Q: How can an antibody grip a site where hydrophobic side chains sit among charged and polar ones? The target is a putative quinol monooxygenase from Alteromonadaceae, and the binder is an Fv.

Target: GRSDAFTRGGFAIMPHATAPLSLMLYVVEKEVSLKKIILSGYIDVPNDQIKLVKSALPKHIELTQQENGCLTFKVTQRTNEPNIFDVYEEFVDKEAFEKHQKRVSNSDWGIASKNALRHYVITEV

Starting design: VH: QVQLQQSDAELVKPGASVKISCKASGYTFTRYLIHWAKQKPEQGLEWIGYIKPADGETKYNEKFKGKATLTADKSSSTAYMQLNSLTSEDSAVYFCKRSGLDHWGQGTTLTVSS VL: DIQMTQSPASLSVSVGETVTITCRASENIWDKLAWYQQKQGKSPQLLVYAADNLEDGVPSRFSGSGSGTQYSLKINSLQSEDFGSYYCQHLFFIPWTFGGGTRLEIK

Predicted starting complex, target first:
């Protein structure tokens, strides 16, 4: 996977003209920026899998919120459409997001939700 | 039954702009994204971007920023793509698609010719 | 951007044969891959989503497989209606790029 620590759009903080060399070296190192990852949308769970997905959800939320680099993680079942779960996720960088994807693929949630239709978009910001 | 009906083929001159429409029916328009794709005969398919009709949020493939502008009209359940500063490279078939991968418009052929 | 390398670009085969089309992603796309069939002059039609889930109404002779960066579409016992173009698309980070396509021709 690509590390966003050195990729496109690096932010530079320009020190004042008289800044000492150690500050300038620190600023150069800080120009390497991390792009936040946002996943937003919903999933559509087959009717015969809703109960299994619901039962796995509390642990999935708990484990995800404990992951390093997880900034926000929300999964909410709609009241009027019980097969639809709204999803909003923020991770500090791509590395954190991909570690999350790897853990989920082998998790109870990942297994329970494998056949869900995914209506979300993943972006770097 | 879900339908996405696109506007008719267009023949336009270089430098002009065109606005392609995608009228949705058979589902709640504001609950799904509308994606757009470009297809040239020899170059395959390219994803252009999406619009979220509920609030107007858009995301674009960087290649199409400045070229395409996506909008939606909730009252008419219609999504639009405007293409600006047309050149022969914009000649293609353009598709709208509802999120979920399974509902495509019929395509709109754009020909840019002097 | 994630690049999708699809092969072969074209294939000439007979009815009844078994065909495999492959797509390679430039990075792990975590099974977020769709396969489409497109007849000339028509919009694409979804065959497989999430790498190995067959879309409703698609004949069982089609199957998807793969993980990580390597994915395949297999067509067992080709029928005359299966000739046309095939595309993969990843649905990981935007932009959602497509493979270059495979034109499947009779003979």
């Amino acid at each position: 996977g690509r590390s966003d620590a050195f990729t496109r759009g690096g932010f530079a903080i320009m020190p004042h003209a008289t800044a000492p060399l150690s500050l300038m070296l620190y600023v150069v190192e800080k120009e390497v920026s991390l792009k936040k990852i946002i996943l937003s949308g919903y999933i559509d769970v087959p009717n015969d899998q809703i109960k299994l997905v619901k039962s796995a959800l509390p642990k999935h939320i708990e484990l995800t919120q404990q992951e390093n680099g997880c900034l926000t993680f929300k999964v909410t079942q709609r009241t009027n459409e019980p097969n639809i779960f709204d999803v909003y996720e923020e991770f500090v960088d791509k590395e954190a997001f991909e570690k999350h994807q790897k853990r989920v693929s082998n998790s109870d949630w990942g297994i329970a939700s494998k056949n869900a239709l995914r209506h979300y978009v993943i972006t770097e910001v | 039954q879900v339908q996405l009906q696109q506007s008719d083929a267009e023949l336009v001159k270089p430098g002009a702009s065109v606005k392609i429409s995608c009228k949705a029916s058979g589902y709640t328009f504001t609950r799904y994204l509308i994606h757009w794709a470009k297809q040239k005969p020899e170059q395959g398919l390219e994803w252009i971007g999406y619009i979220k009709p509920a609030d107007g949020e858009t995301k674009y493939n960087e290649k199409f920023k400045g070229k395409a502008t996506l909008t939606a009209d909730k009252s008419s359940s219609t999504a639009y793509m405007q293409l600006n500063s047309l050149t022969s490279e914009d000649s293609a078939v353009y598709f709208c698609k509802r999120s979920g991968l399974d509902h495509w418009g019929q395509g709109t052929t754009l020909t840019v010719s002097s | 951007d994630i690049q999708m390398t699809q092969s072969p670009a074209s294939l000439s085969v007979s009815v009844g044969e078994t065909v495999t089309i492959t797509c390679r992603a430039s990075e792990n796309i975590w099974d977020k891959l769709a396969w489409y069939q497109q007849k000339q002059g028509k919009s694409p039609q979804l065959l497989v989503y999430a790498a190995d889930n067959l879309e409703d109404g698609v004949p069982s002779r089609f199957s998807g497989s793969g993980s990580g960066t390597q994915y395949s579409l297999k067509i067992n016992s080709l029928q005359s209606e299966d000739f046309g173009s095939y595309y993969c698309q990843h649905l990981f980070f935007i932009p959602w790029t497509f493979g270059g396509g495979t034109r499947l021709e009779i003979k």

A: It has to bury nonpolar surface while finding partners for polar groups it shields from water. All structures and binding effects here are computed estimates, untested by experiment. Numbering is sequential along each chain; binder residues are marked heavy or light, and the rest are the target's.

Q: Is light p.Glu27Asp a gain, a loss or a wash?

A: A large predicted loss. Light Glu27, in CDR-L1, forms a salt bridge with Lys94 while lying near the like-charged Glu98. Aspartate may be too short to keep that bridge, but the variant cannot be placed reliably. The starting sequence remains the working design.

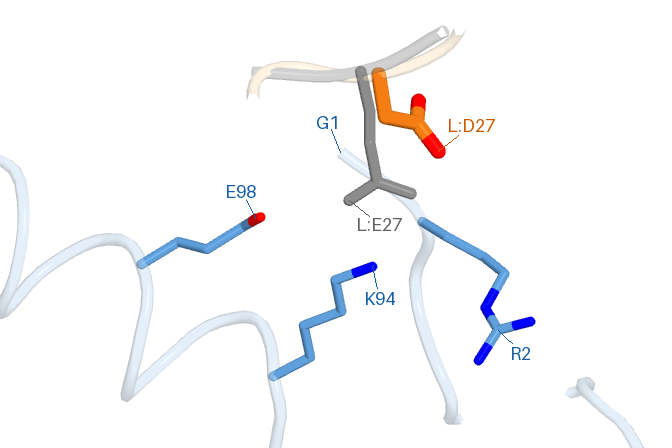
Light p.Glu27Asp laid onto the earlier pose, with the old side chain gray, the new one orange, and target residues including Lys94 and Glu98 blue. Here and below, any dashes link polar atoms that lie close in one sampled model; a bond that most other predictions lack is treated as absent in the text.

Q: Which way does affinity move with heavy p.Tyr50Trp plus light p.Ile94His?

A: Sharply downward, by prediction. Heavy Tyr50, in CDR-H2, rests on Val121. Light Ile94, in CDR-L3, touches Thr123 and shares a backbone hydrogen bond with Ile122. Extra bulk or polarity may disturb the fit against this strand, but no dependable pose emerges and neither substitution is isolated.

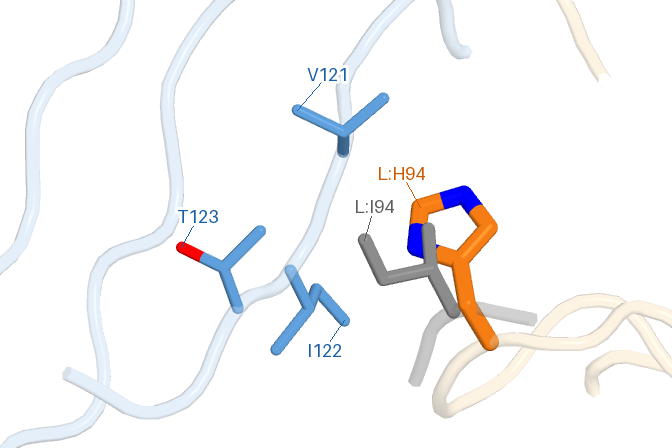
Light p.Ile94His beside target Val121, Ile122 and Thr123.

Q: Any binding benefit from light p.Asp52Ser with light p.Phe92Tyr?

A: Yes, a predicted benefit, and both enter the working design. Light Tyr92, in CDR-L3, keeps the ring packing against Phe97 and Ile122 and adds hydrogen bonds to Glu98 and Gln101. In CDR-L2, light Ser52 gives up aspartate's salt bridge to Lys114. Hydrogen bonds from heavy Gly100 to His119 and light Lys32 to Gln101 also disappear. The tyrosine hydroxyl plausibly outweighs these losses, though the credit belongs to the pair.

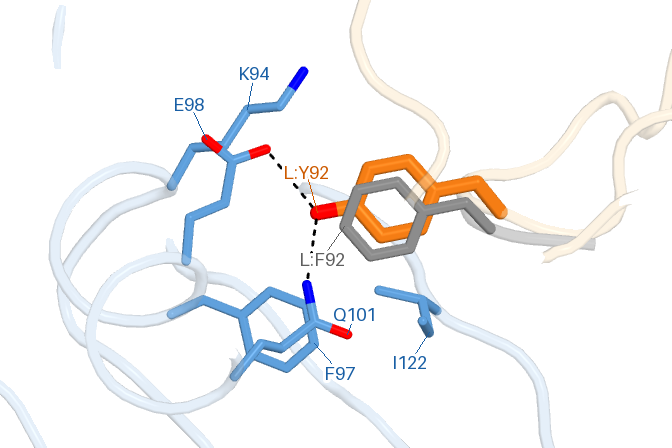
Light p.Phe92Tyr among target Phe97, Glu98, Gln101 and Ile122.

Q: Would you label heavy p.Arg31Asp a gain, a loss or neutral?

A: A large loss in modelled binding. Heavy Arg31, in CDR-H1, makes a salt bridge with Glu81 and a backbone hydrogen bond to Tyr42. Reversing its charge probably turns attraction to Glu81 into repulsion, although the variant's placement is uncertain.

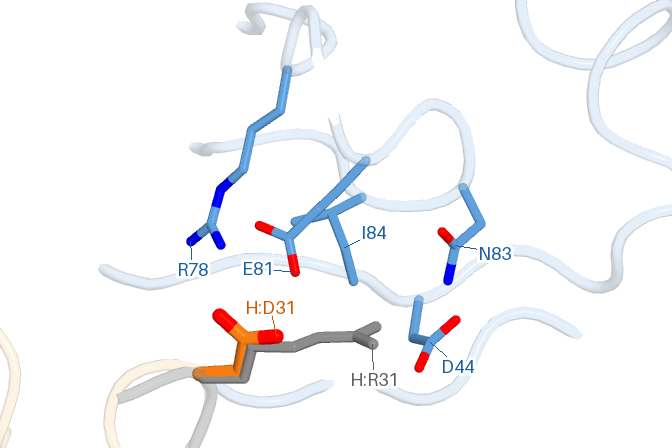
Heavy p.Arg31Asp laid onto the earlier pose, near target Asp44, Arg78 and Glu81.

Q: How does light p.Ile94Leu rank against the working design?

A: Above it in predicted binding, so it is carried forward. Leucine retains the backbone bond with Ile122 and the contact with Thr123, and also reaches Val121. Moving the branch farther from the backbone seems to fit the same hydrophobic bulk better against the strand.

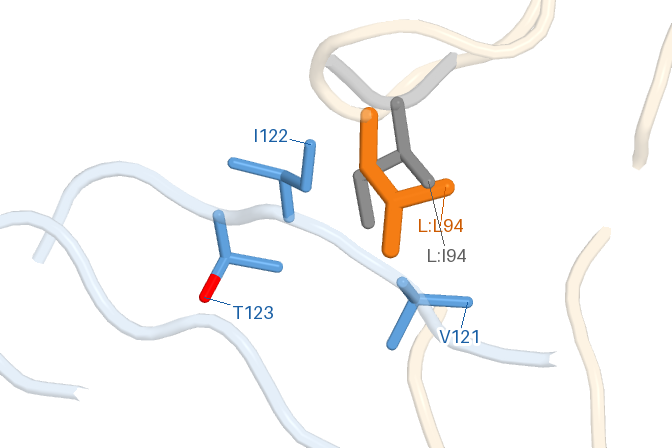
Light p.Ile94Leu beside target Val121, Ile122 and Thr123.

Q: What is your best estimate for light p.Tyr49Phe with light p.Leu94Lys: is binding strengthened, weakened or preserved?

A: Greatly weakened, by this estimate. Light Tyr49, a framework residue lying against Leu117, loses its hydroxyl, while lysine brings a charge to where light Leu94 covers Val121 and Thr123. Burying that charge could be costly, but with paired changes and no trustworthy pose, the cause stays open.

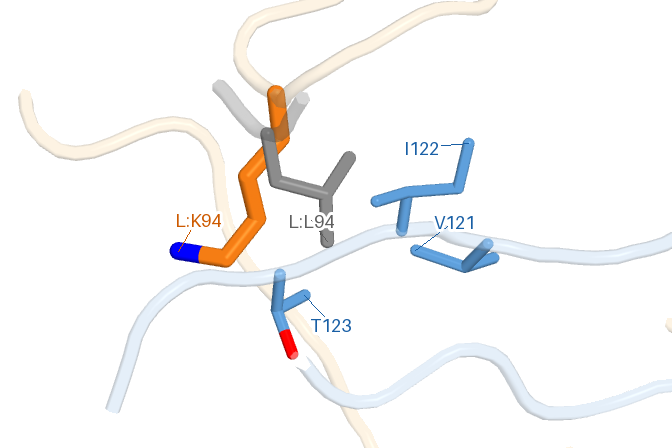
Light p.Leu94Lys beside target Val121, Ile122 and Thr123.

Q: A quick check on light p.Tyr92Trp: gain, loss or wash?

A: A large computed loss. Tryptophan still meets Phe97 and Ile122 and leans on Gln101, but the hydrogen bonds to Glu98 and Gln101 vanish, as does light Lys32's bond to Tyr120. A bigger ring apparently cannot replace a well-placed hydroxyl against this helix.

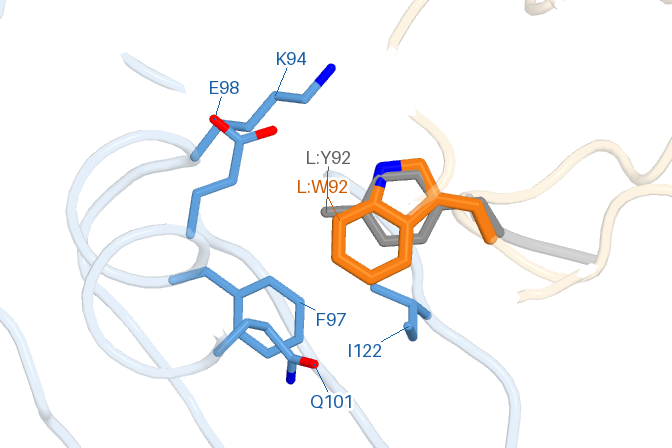
Light p.Tyr92Trp among target Phe97, Glu98, Gln101 and Ile122.

Q: Where does affinity go with light p.Phe93Tyr?

A: Steeply down, in the prediction. Light Phe93, in CDR-L3, nestles among Ile37, Lys94, Phe97, Ile122, Thr123 and Glu124. Tyrosine loses Phe97 and Thr123 and gains no hydrogen bond. Here the hydroxyl finds no partner and may push the ring out of position.

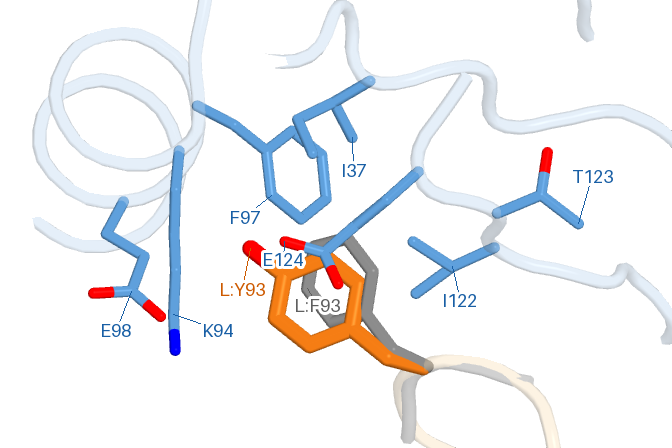
Light p.Phe93Tyr among target Ile37, Lys94, Phe97 and Ile122.

Q: Does light p.Lys32Val bring any benefit?

A: None; it is a predicted liability. Light Lys32, in CDR-L1, hydrogen-bonds to Tyr120 and lies along Ile122. Valine makes no consistent contact, presumably because it lacks both the reach and the amino group.

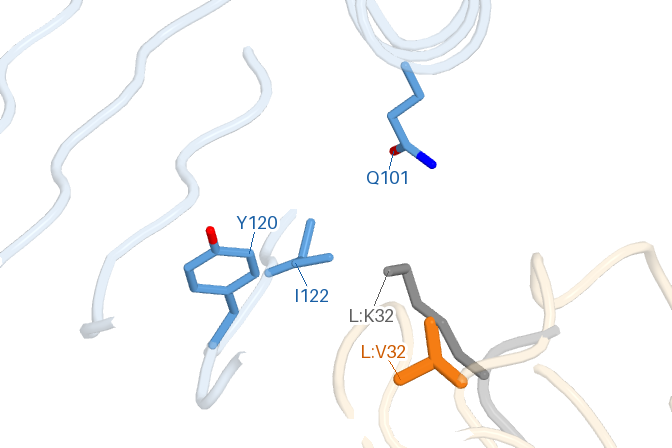
Light p.Lys32Val near target Gln101, Tyr120 and Ile122.

Q: The next step is heavy p.Gly100Pro. Gain, loss or neutral?

A: A predicted gain, and it joins the working design. Heavy Gly100, in CDR-H3, only grazes His119, and proline has no stable target contact itself. However, heavy Ser99 now packs against and hydrogen-bonds to His119, and heavy Tyr32 bonds to Arg78, while light Lys32 loses its bond to Tyr120. Proline restricts the backbone, so it may help by holding the loop in a useful shape.

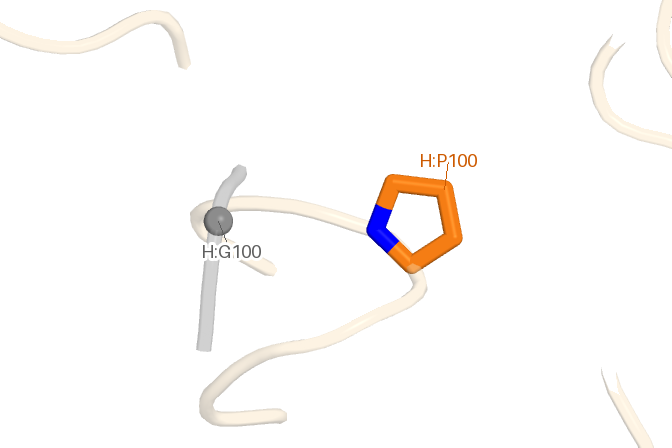
Heavy p.Gly100Pro with the old binder laid onto the new pose and no target residue close enough to draw.

Q: Where does heavy p.Ser99Gln with light p.Phe93Leu rank?

A: Below the working design in computed binding. Glutamine trades serine's His119 contacts for a hydrogen bond to the Tyr120 backbone. Leucine keeps only Lys94 and Ile122 from phenylalanine's broad footprint. Heavy Pro100 picks up Arg118 and His119, but heavy Tyr32 loses Tyr42, Arg78 and Glu81. Either substitution could be responsible.

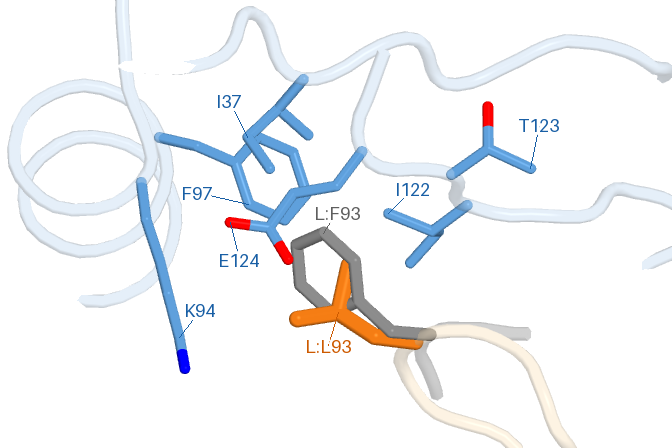
Light p.Phe93Leu among target Ile37, Lys94, Phe97 and Ile122.

Q: Would you expect light p.Leu94Gln to strengthen, weaken or preserve binding?

A: Weaken it greatly, by this estimate. Glutamine merely brushes Val121, Ile122 and Thr123, without leucine's backbone bond. Light Phe93 also loses Thr123, though heavy Pro100 gains His119. A polar amide seems a poor match for this largely nonpolar patch.

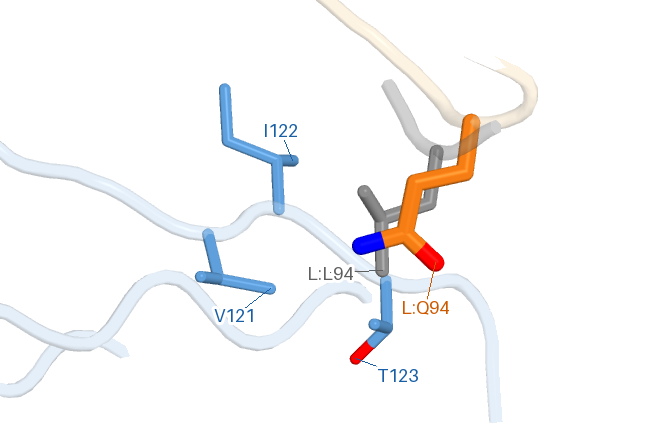
Light p.Leu94Gln beside target Val121, Ile122 and Thr123.

Q: And light p.Leu94Gly: gain, loss or wash?

A: A large modelled loss. Packing against Val121 and Thr123 goes, along with the backbone bond to Ile122, while heavy Pro100 again gains His119. Glycine has the atoms to make that bond, which suggests that a hydrophobic side chain helps hold the backbone in place.

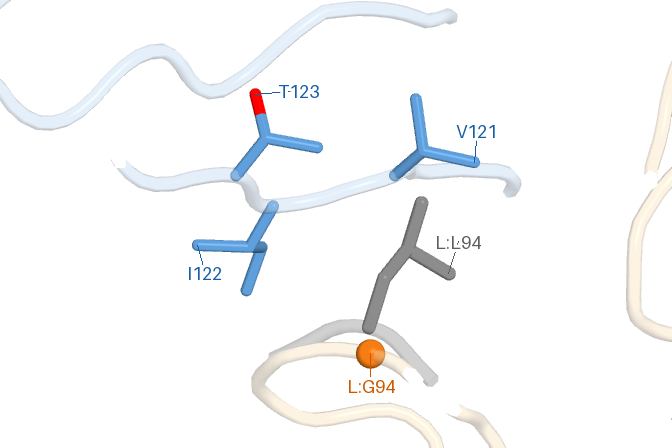
Light p.Leu94Gly beside target Val121, Ile122 and Thr123.

Q: In which direction do light p.Tyr92Met and light p.Leu94Trp together move affinity?

A: Downward, as predicted. Methionine keeps Phe97 but loses Ile122 and the bonds to Glu98 and Gln101. Tryptophan keeps Val121 and the backbone bond, but both it and light Phe93 lose Thr123. Light Lys32 regains its bond to Tyr120, apparently too little compensation. The cost cannot be assigned to either substitution alone.

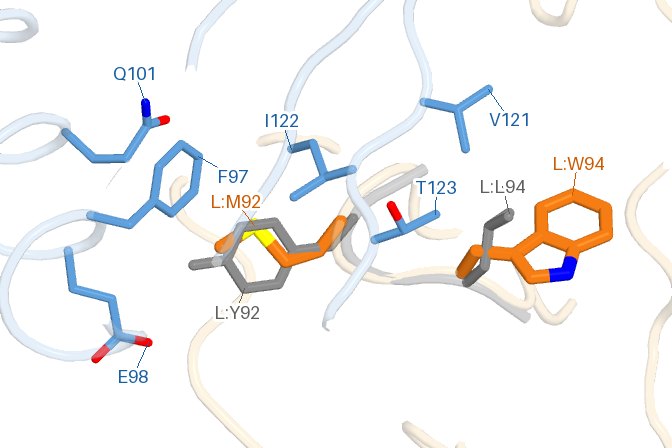
Light p.Tyr92Met and p.Leu94Trp with target Phe97, Glu98, Gln101, Val121, Ile122 and Thr123.

Q: Any benefit from heavy p.Leu33Val with light p.Phe93Tyr?

A: None; the pair is a severe predicted liability. Heavy Leu33, in CDR-H1, only skims Val121, whereas light Phe93 is extensively packed. No reliable pose shows the new contacts. The tyrosine substitution fares badly alone and may explain this result, leaving valine's effect unknown.

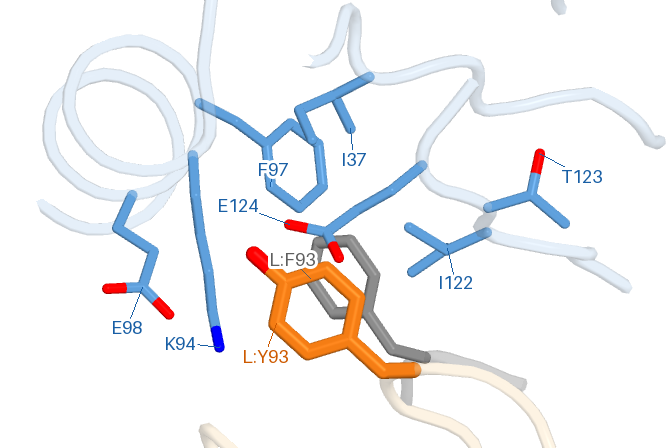
Light p.Phe93Tyr laid onto the earlier pose, among target Ile37, Lys94, Phe97 and Ile122.

Q: Which design comes out best?

A: The one carrying heavy p.Gly100Pro and light p.Asp52Ser, p.Phe92Tyr and p.Ile94Leu. It is predicted to bind far better than the start, with a confidently modelled interface.

Final design: VH: QVQLQQSDAELVKPGASVKISCKASGYTFTRYLIHWAKQKPEQGLEWIGYIKPADGETKYNEKFKGKATLTADKSSSTAYMQLNSLTSEDSAVYFCKRSPLDHWGQGTTLTVSS VL: DIQMTQSPASLSVSVGETVTITCRASENIWDKLAWYQQKQGKSPQLLVYAASNLEDGVPSRFSGSGSGTQYSLKINSLQSEDFGSYYCQHLYFLPWTFGGGTRLEIK

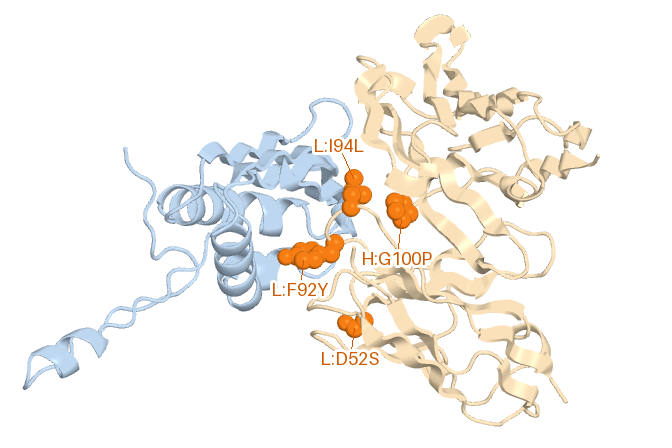
The whole final complex, target pale blue and binder pale orange, with side chains that differ from the start as orange spheres.

Q: So what does this target want from a binder?

A: The predictions favor a CDR-L3 fitted closely around Phe97 and the strand from Val121 to Thr123. That means light Tyr92 for a ring with a hydrogen-bonding tip, light Phe93 for a plain aromatic ring, and light Leu94 for moderate hydrophobic bulk supporting the backbone bond. Around that core, they favor long charged side chains at light Glu27, light Lys32 and heavy Arg31, and rigid heavy Pro100 beside small, polar heavy Ser99. They disfavor shortening those charged residues, placing an acid opposite Glu81, enlarging either ring, or making light position 94 polar or glycine.